Shaping a nanobody against RNA polymerase subunit sigma-54

An aspartate near the amino terminus marks one end of this site on RNA polymerase subunit sigma-54 from Cryomorphaceae. It leads into a strand, which is followed by a loop and a helix bearing leucine and isoleucine side chains.

The target sequence, possibly a single domain, is: MDKTIQPVNFNASQDLLIHVGEIFDKLDKFNDKIVSADIYLKSLRETPTKEKKIEVRLFIPGKDIFIEQQADSFISAAQQAFDRLKVIIIKDKEKQKSY

The starting nanobody is: QVQLVESGGGLVQAGDSLRLSCAASGRTDSLQTMAWFRQAPGKEREFVAAIQLVGGKTYYADSVRGRFTISKDNAKNTVNLRMNSLKSEDTAIYYCAASGAILGRHAARAELYNYWGQGTQVTVSS

Backbone model:
């Protein structure tokens, strides 16, 4: 899928954005109709224990799916967001195969 | 903390080819996307081409598709724009730009680029 991954108001390492991208690339295994994803990384605090937020919008023909996830790291937030989206897009694929 | 330096501009005749280069220096380890924009006198800045630094995916404005090629040199933090079949309408100041984001389909949006070069003049005469 085509992806936008934007760190909002901070500089992220190449490794972080690449890793986040790889996590969400796995969604293609469960639904081949995903066109693109817009992914935003937001830091809510300055300290190492600050909450990190990831916002994800998936574009599938006919609809958008949006979720937010917070965790103590961007990788943890991305993994949790992936798990939630996986359930949603599997159900969407099953509806398309009904009848 | 990132500096972009363009080179390769000049005066050429319509139909000629030209190669622009953009060298990135400083804290380049966070860069994800590099692009070329251009601005002709009295016009707004417009997108020309972009490349994702990891994976090499490219994006082009319709006005240059098939004539211009963006590429990168992995060893030198350098992005090139090869411009073939130049037209007078290509006359502009060409700016290199860079972003710390993977921009995807949004690569044409100038406001998403954090770093800008000073520009290099390309003039195409008839």
């Amino acid at each position: 899928m085509d992806k936008t991954i934007q760190p909002v108001n901070f500089n992220a390492s190449q490794d972080l954005l690449i890793h986040v991208g790889e996590i969400f690339d796995k969604l293609d295994k469960f639904n081949d109709k995903i066109v693109s994803a817009d992914i935003y990384l937001k830091s809510l605090r300055e300290t190492p224990t600050k909450e990190k937020k990831i916002e994800v919008r998936l574009f599938i023909p006919g609809k958008d799916i949006f979720i937010e996830q917070q965790a103590d790291s961007f990788i943890s937030a991305a993994q949790q967001a992936f798990d939630r989206l996986k359930v949603i897009i599997i159900k969407d694929k099953e509806k398309q195969k009904s009848y | 903390q990132v500096q972009l330096v363009e080179s390769g501009g000049g005066l050429v005749q319509a139909g000629d080819s030209l190669r622009l280069s953009c060298a990135a220096s400083g804290r380049t380890d966070s860069l994800q996307t590099m692009a070329w924009f251009r601005q002709a006198p009295g016009k707004e800045r417009e997108f020309v081409a972009a490349i994702q630094l990891v994976g090499g995916k490219t994006y082009y404005a319709d006005s240059v598709r098939g004539r211009f090629t963006i590429s990168k040199d992995n060893a030198k933090n350098t992005v090139n724009l090869r411009m073939n079949s130049l037209k007078s309408e290509d006359t502009a100041i060409y700016y290199c730009a860079a972003s710390g984001a993977i921009l995807g389909r949004h690569a044409a949006r100038a406001e998403l680029y954090n770093y800008w070069g000073q520009g290099t003049q390309v003039t195409v005469s008839s």

All structures and outcomes here are computed, so a ranking expresses the predicted quality of an interface that no experiment has tested. Numbering runs sequentially along each chain and follows no antibody scheme.

In the starting model, the binder's CDR3 loop pairs with the target strand at Ile5 and reaches target Asp2, Ser36 and Asp38. CDR1 and CDR2 meet the target helix at Gln14, Leu17 and Ile18. Each step is compared with the parent sequence, meaning the best design so far.

The first step is Gly104Asn, at a CDR3 glycine that only grazes target Asp2, Lys3 and Thr4. The variant ranks far lower. It cannot be placed reliably on the target, so its contacts offer no explanation, but the loop may need glycine's small size or backbone freedom.

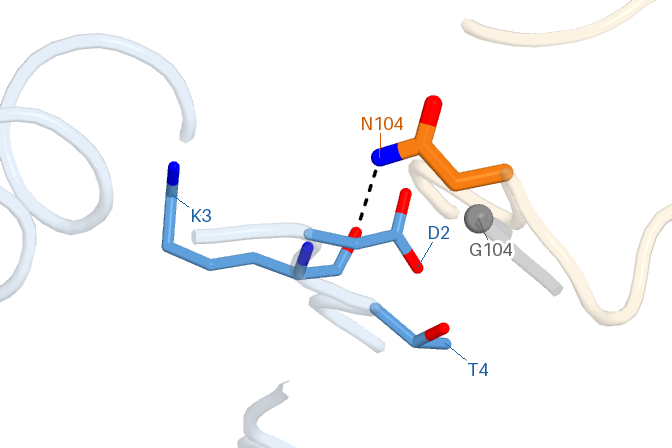
Gly104Asn beside target Asp2, Lys3 and Thr4, with the old residue in gray, the new one in orange and target residues in blue. These views use one predicted model apiece and draw its polar contacts as dashes; the text goes by what most predictions agree on, which may be fewer bonds.

Leu112Phe changes a CDR3 leucine that lightly brushes target Gln6. This brings a predicted gain, and Phe112 enters the parent sequence. The ring touches Gln6 just as lightly, so the contacts leave the gain unexplained.

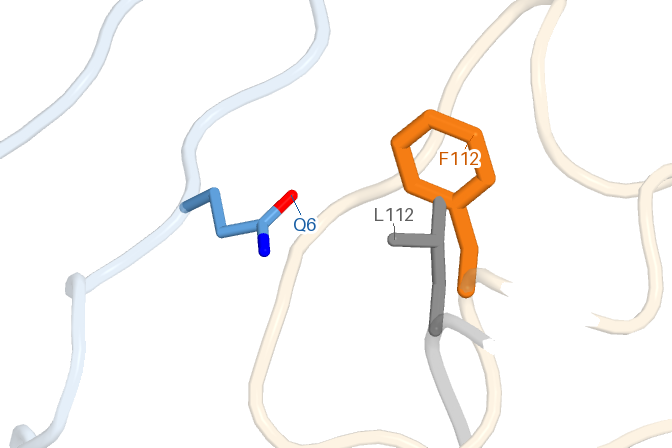
Leu112Phe beside target Gln6.

Gly104Asp returns to the glycine, which now forms a backbone hydrogen bond with the backbone of target Lys3. The predicted loss is large, and no dependable bound arrangement emerges. Repulsion from target Asp2 could contribute, but neutral asparagine also fares badly, which points to the loss of glycine itself.

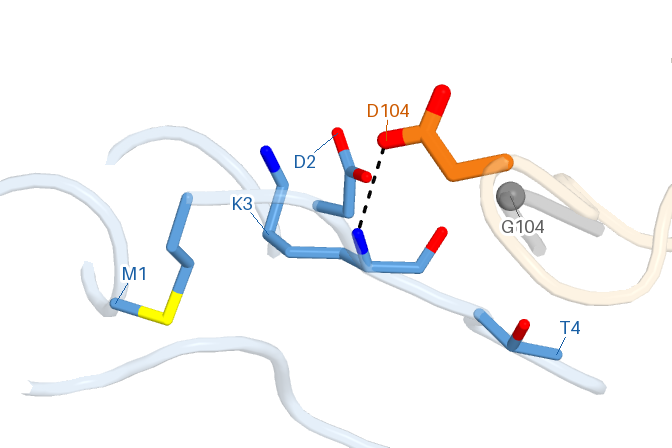
Gly104Asp with target Met1, Asp2, Lys3 and Thr4.

Gly104Ser puts a smaller side chain at the same position opposite target Lys3. It ranks far lower, with the binder's placement again uncertain. Even serine may crowd the strand or disfavor the backbone angles that this loop adopts.

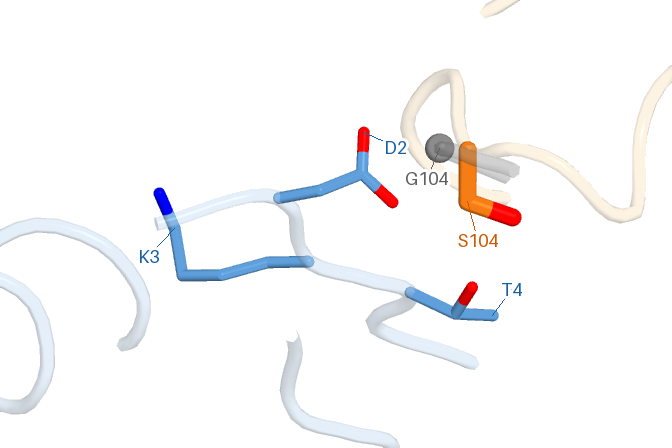
Gly104Ser, laid onto the parent's pose, near target Asp2, Lys3 and Thr4.

Ile102Phe alters the CDR3 residue that pairs its backbone with target Ile5 and nestles against Ile5 and Leu17. A large predicted loss follows, and the model finds no convincing complex. Both residues are hydrophobic, so shape is the likely problem: a flat ring may not fit where a compact, branched side chain does.

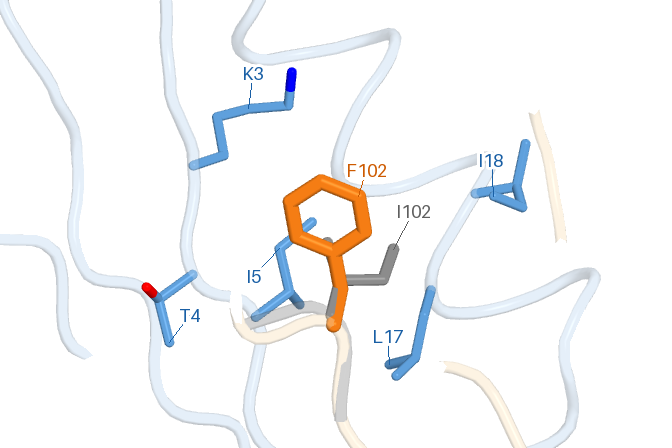
Ile102Phe, laid onto the parent's pose, among target Lys3, Thr4, Ile5, Leu17 and Ile18.

His106Asn replaces a CDR3 histidine resting against target Thr4. The variant ranks higher and becomes the parent sequence. Asn106 hydrogen-bonds to Thr4, suggesting that a small amide suits this polar surface. The effect may also be indirect: binder Arg105 gains a salt bridge to target Asp2 and leaves target Phe59, while binder Lys57 loses its bridge to Asp2.

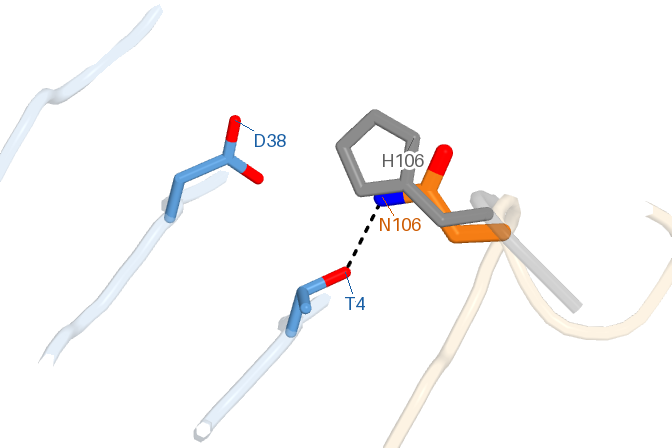
His106Asn with target Thr4 and Asp38.

In CDR2, Val54Leu lengthens a side chain that lies against target Gln14 and Ile18. The result is a predicted loss, so valine stays. Leu54 keeps only the Ile18 contact, binder Gln32 loses its hydrogen bond to the target Ser13 backbone, and binder Arg105 loses its salt bridge to target Asp38. The longer side chain may shift how the nanobody sits on the helix.

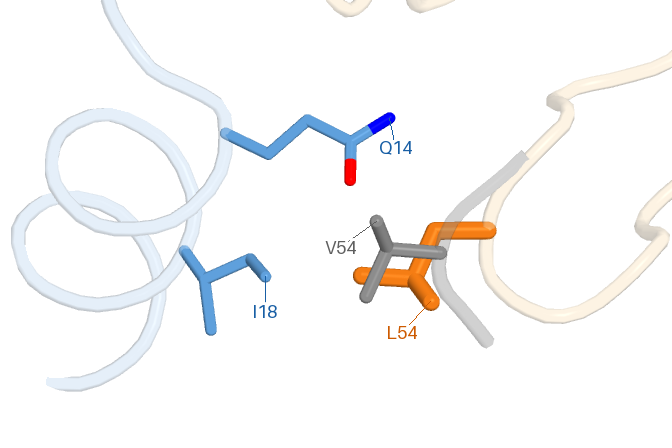
Val54Leu beside target Gln14 and Ile18.

The next step combines Leu31Ser in CDR1 with Arg105Asn in CDR3. The Leu31 backbone hydrogen-bonds to target Gln14, while Arg105 forms salt bridges with target Asp2 and Asp38, a hydrogen bond to Ser36 and a backbone bond to Asp2. The pair ranks lower and is dropped. Both backbone bonds survive and Asn105 lies against Asp2, but the salt bridges and the Ser36 bond disappear. Binder Ser30 gains contact with target Asn11, and binder Gln32 loses its bond to Ser13. Removing a positive charge from an acidic patch is a plausible cause, though neither mutation is tested alone.

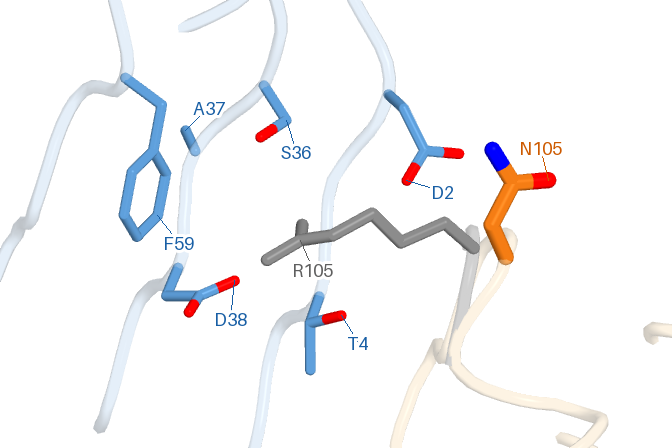
Arg105Asn with target Asp2, Thr4, Ser36, Ala37, Asp38 and Phe59.

Gly100Lys adds a long side chain to a CDR3 position that only skims target Pro7 and Leu17. It ranks higher and is carried forward. Lys100 hydrogen-bonds to target Asn11, and binder Ser30 settles against the same residue. This position apparently has room for a side chain that can reach the target loop.

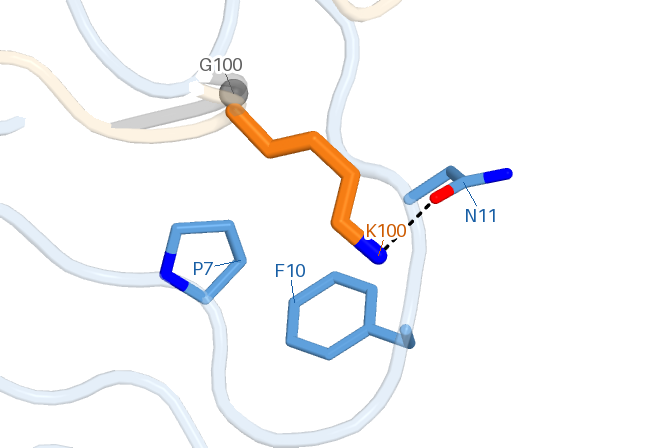
Gly100Lys near target Pro7, Phe10 and Asn11.

Ser30Ile and Gln32Phe arrive together in CDR1. Ser30 touches target Asn11, and Gln32 lies against target Gln14 and Leu17 while hydrogen-bonding to the backbone of Ala12 and Ser13. The step yields a predicted gain, and both mutations join the parent sequence. Ile30 still touches Asn11, and Phe32 keeps the helix contacts without the hydrogen bonds. Added hydrophobic burial may repay that cost, but the credit cannot be divided.

Other contacts shift as well. Binder Lys57 regains its salt bridge to target Asp2, binder Tyr59 hydrogen-bonds to that aspartate, and the backbone bond to target Thr4 passes from Leu103 to Gly104. Binder Leu31 loses its bond to target Gln14, and Ile102 its contact with target Ile18.

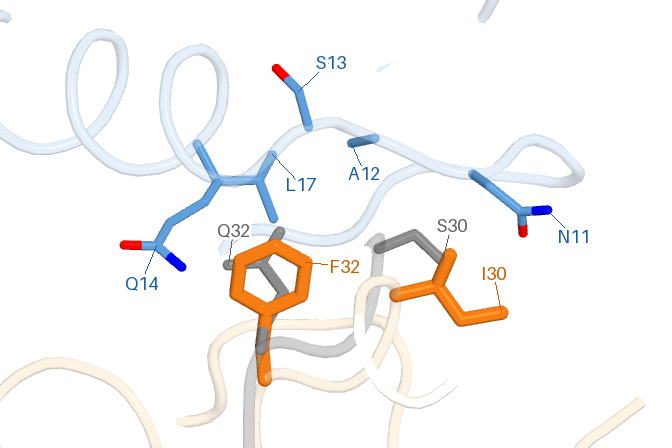
Gln32Phe and Ser30Ile with target Asn11, Ala12, Ser13, Gln14 and Leu17.

Phe32Leu exchanges the ring lying on target Gln14 and Leu17 for a smaller aliphatic group. This variant ranks lower. Leu32 touches the same residues, and new links join binder Leu31 to Gln14 and Arg105 to target Asp38, but binder Val54 parts from Gln14. The ring probably covers the helix better, and extra polar contacts do not make up the difference.

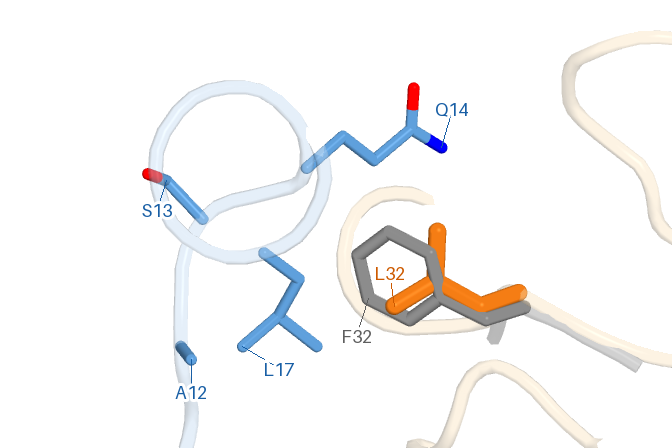
Phe32Leu beside target Ala12, Ser13, Gln14 and Leu17.

Phe32Leu is then paired with Phe112Arg, changing both the ring on the helix and the ring that now rests against target Thr4 and Gln6. The outcome is a predicted loss. Arg112 trades those contacts for a hydrogen bond to target Tyr40, and Leu32 remains on Gln14 and Leu17. The backbones of binder Asp29 and Leu31 bond to Gln14, which again loses contact with Val54. Since Phe32Leu ranks lower by itself, the arginine's own effect is unclear.

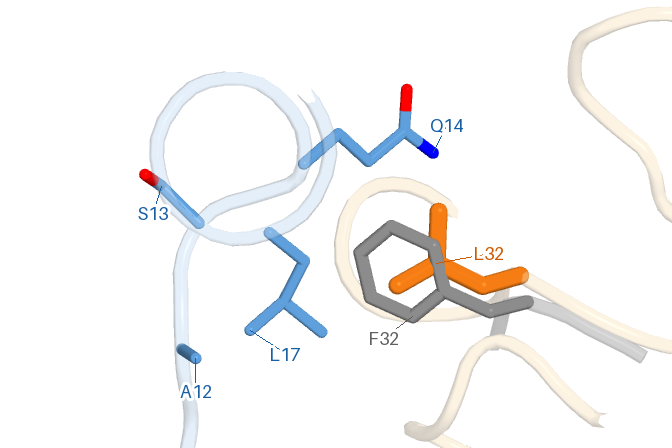
Phe32Leu in the double variant, with target Ala12, Ser13, Gln14 and Leu17.

Ile102Pro changes the residue that pairs with the target Ile5 backbone and contacts Ile5 and Leu17. It ranks far below the parent sequence and has no trustworthy docked position. Proline lacks an amide hydrogen and restricts the backbone, so it probably disturbs strand pairing and, like phenylalanine, forfeits isoleucine's fit.

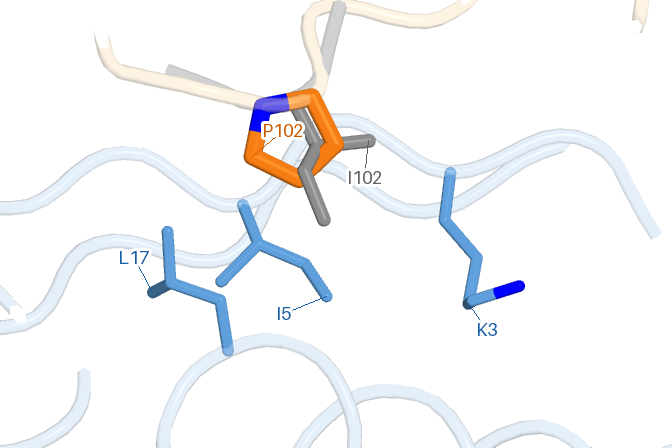
Ile102Pro near target Lys3, Ile5 and Leu17.

Gly104Tyr places a ring on the glycine whose backbone now bonds to target Lys3 and Thr4. A large predicted loss results. Tyr104 hydrogen-bonds to target Asp2 and presses against Asp2 and Ser36, but the glycine's backbone bonds are gone. So are the bonds from binder Tyr59 and Arg105 to Asp2 and from Asn106 to Thr4. The side chain seems to pry the loop off the strand.

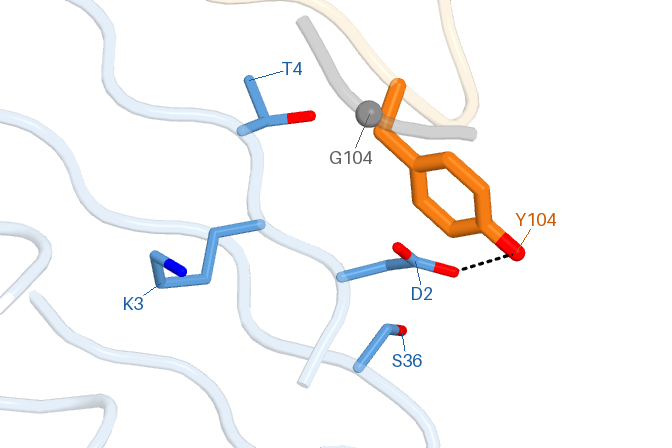
Gly104Tyr with target Asp2, Lys3, Thr4 and Ser36.

Gly104Gln puts a flexible amide at the same position beside target Lys3 and Thr4. It ranks lower, though less severely than the other replacements here. Gln104 touches target Asp2 and Lys3 and hydrogen-bonds to the Lys3 backbone, which may partly offset the lost backbone pairing. However, binder Lys57 and Tyr59 lose their links to Asp2, and Asn106 its bond to target Asp38.

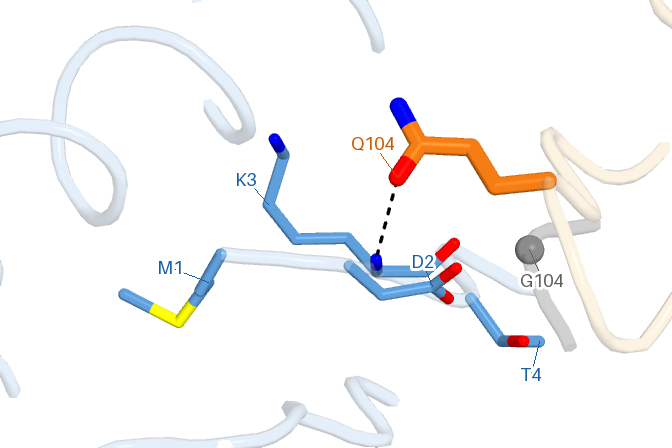
Gly104Gln with target Met1, Asp2, Lys3 and Thr4.

Phe32Ile substitutes a beta-branched side chain for the ring on target Gln14 and Leu17. The mutation brings a predicted loss. Ile32 keeps both contacts and binder Leu31 regains its bond to Gln14, but Lys57 and Tyr59 release target Asp2, and the bond to target Thr4 reverts from Gly104 to Leu103. Like leucine, isoleucine appears to cover this surface less well than a ring.

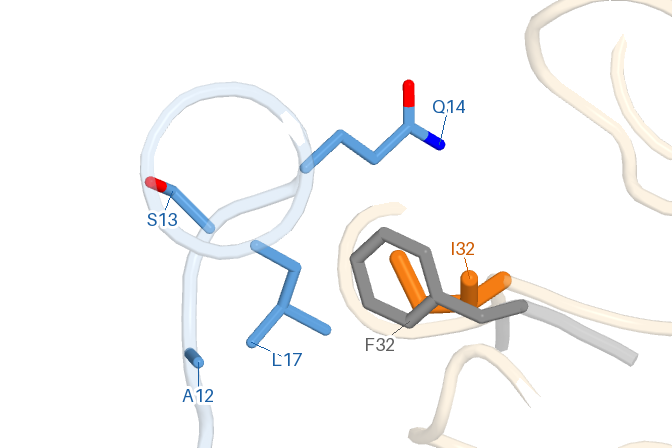
Phe32Ile beside target Ala12, Ser13, Gln14 and Leu17.

The best design overall carries Ser30Ile, Gln32Phe, Gly100Lys, His106Asn and Leu112Phe. It ranks far higher than the start, and its interface is predicted with confidence.

Its sequence is: QVQLVESGGGLVQAGDSLRLSCAASGRTDILFTMAWFRQAPGKEREFVAAIQLVGGKTYYADSVRGRFTISKDNAKNTVNLRMNSLKSEDTAIYYCAASKAILGRNAARAEFYNYWGQGTQVTVSS

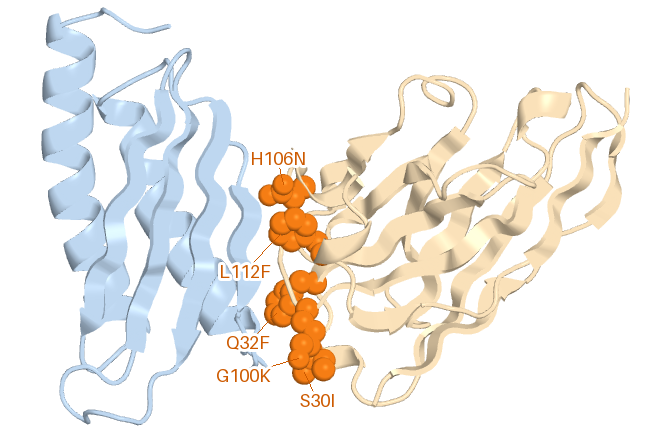
The whole final complex, with the target in pale blue, the binder in pale orange and side chains that differ from the start as orange spheres.

Against this target, the predictions favor a CDR3 that lays its backbone along the strand from Lys3 to Ile5, with isoleucine at binder position 102 and glycine at 104. Around that core, they favor a long hydrogen-bond donor at 100 for target Asn11, a small amide at 106 for target Thr4 and Asp38, and phenylalanine at 112 near target Thr4 and Gln6. On the helix, they prefer an aromatic ring at 32 and a compact valine at 54, with Ile30 accommodated beside the adjoining loop. Binder Lys57, Tyr59 and Arg105 surround target Asp2 and seem worth keeping, although none is tested alone.

The predictions disfavor every side chain tried at 104, a ring or proline at 102, leucine at 54, and smaller aliphatic residues at 32. In these models, new side-chain contacts do not repay the loss of backbone pairing with the target strand.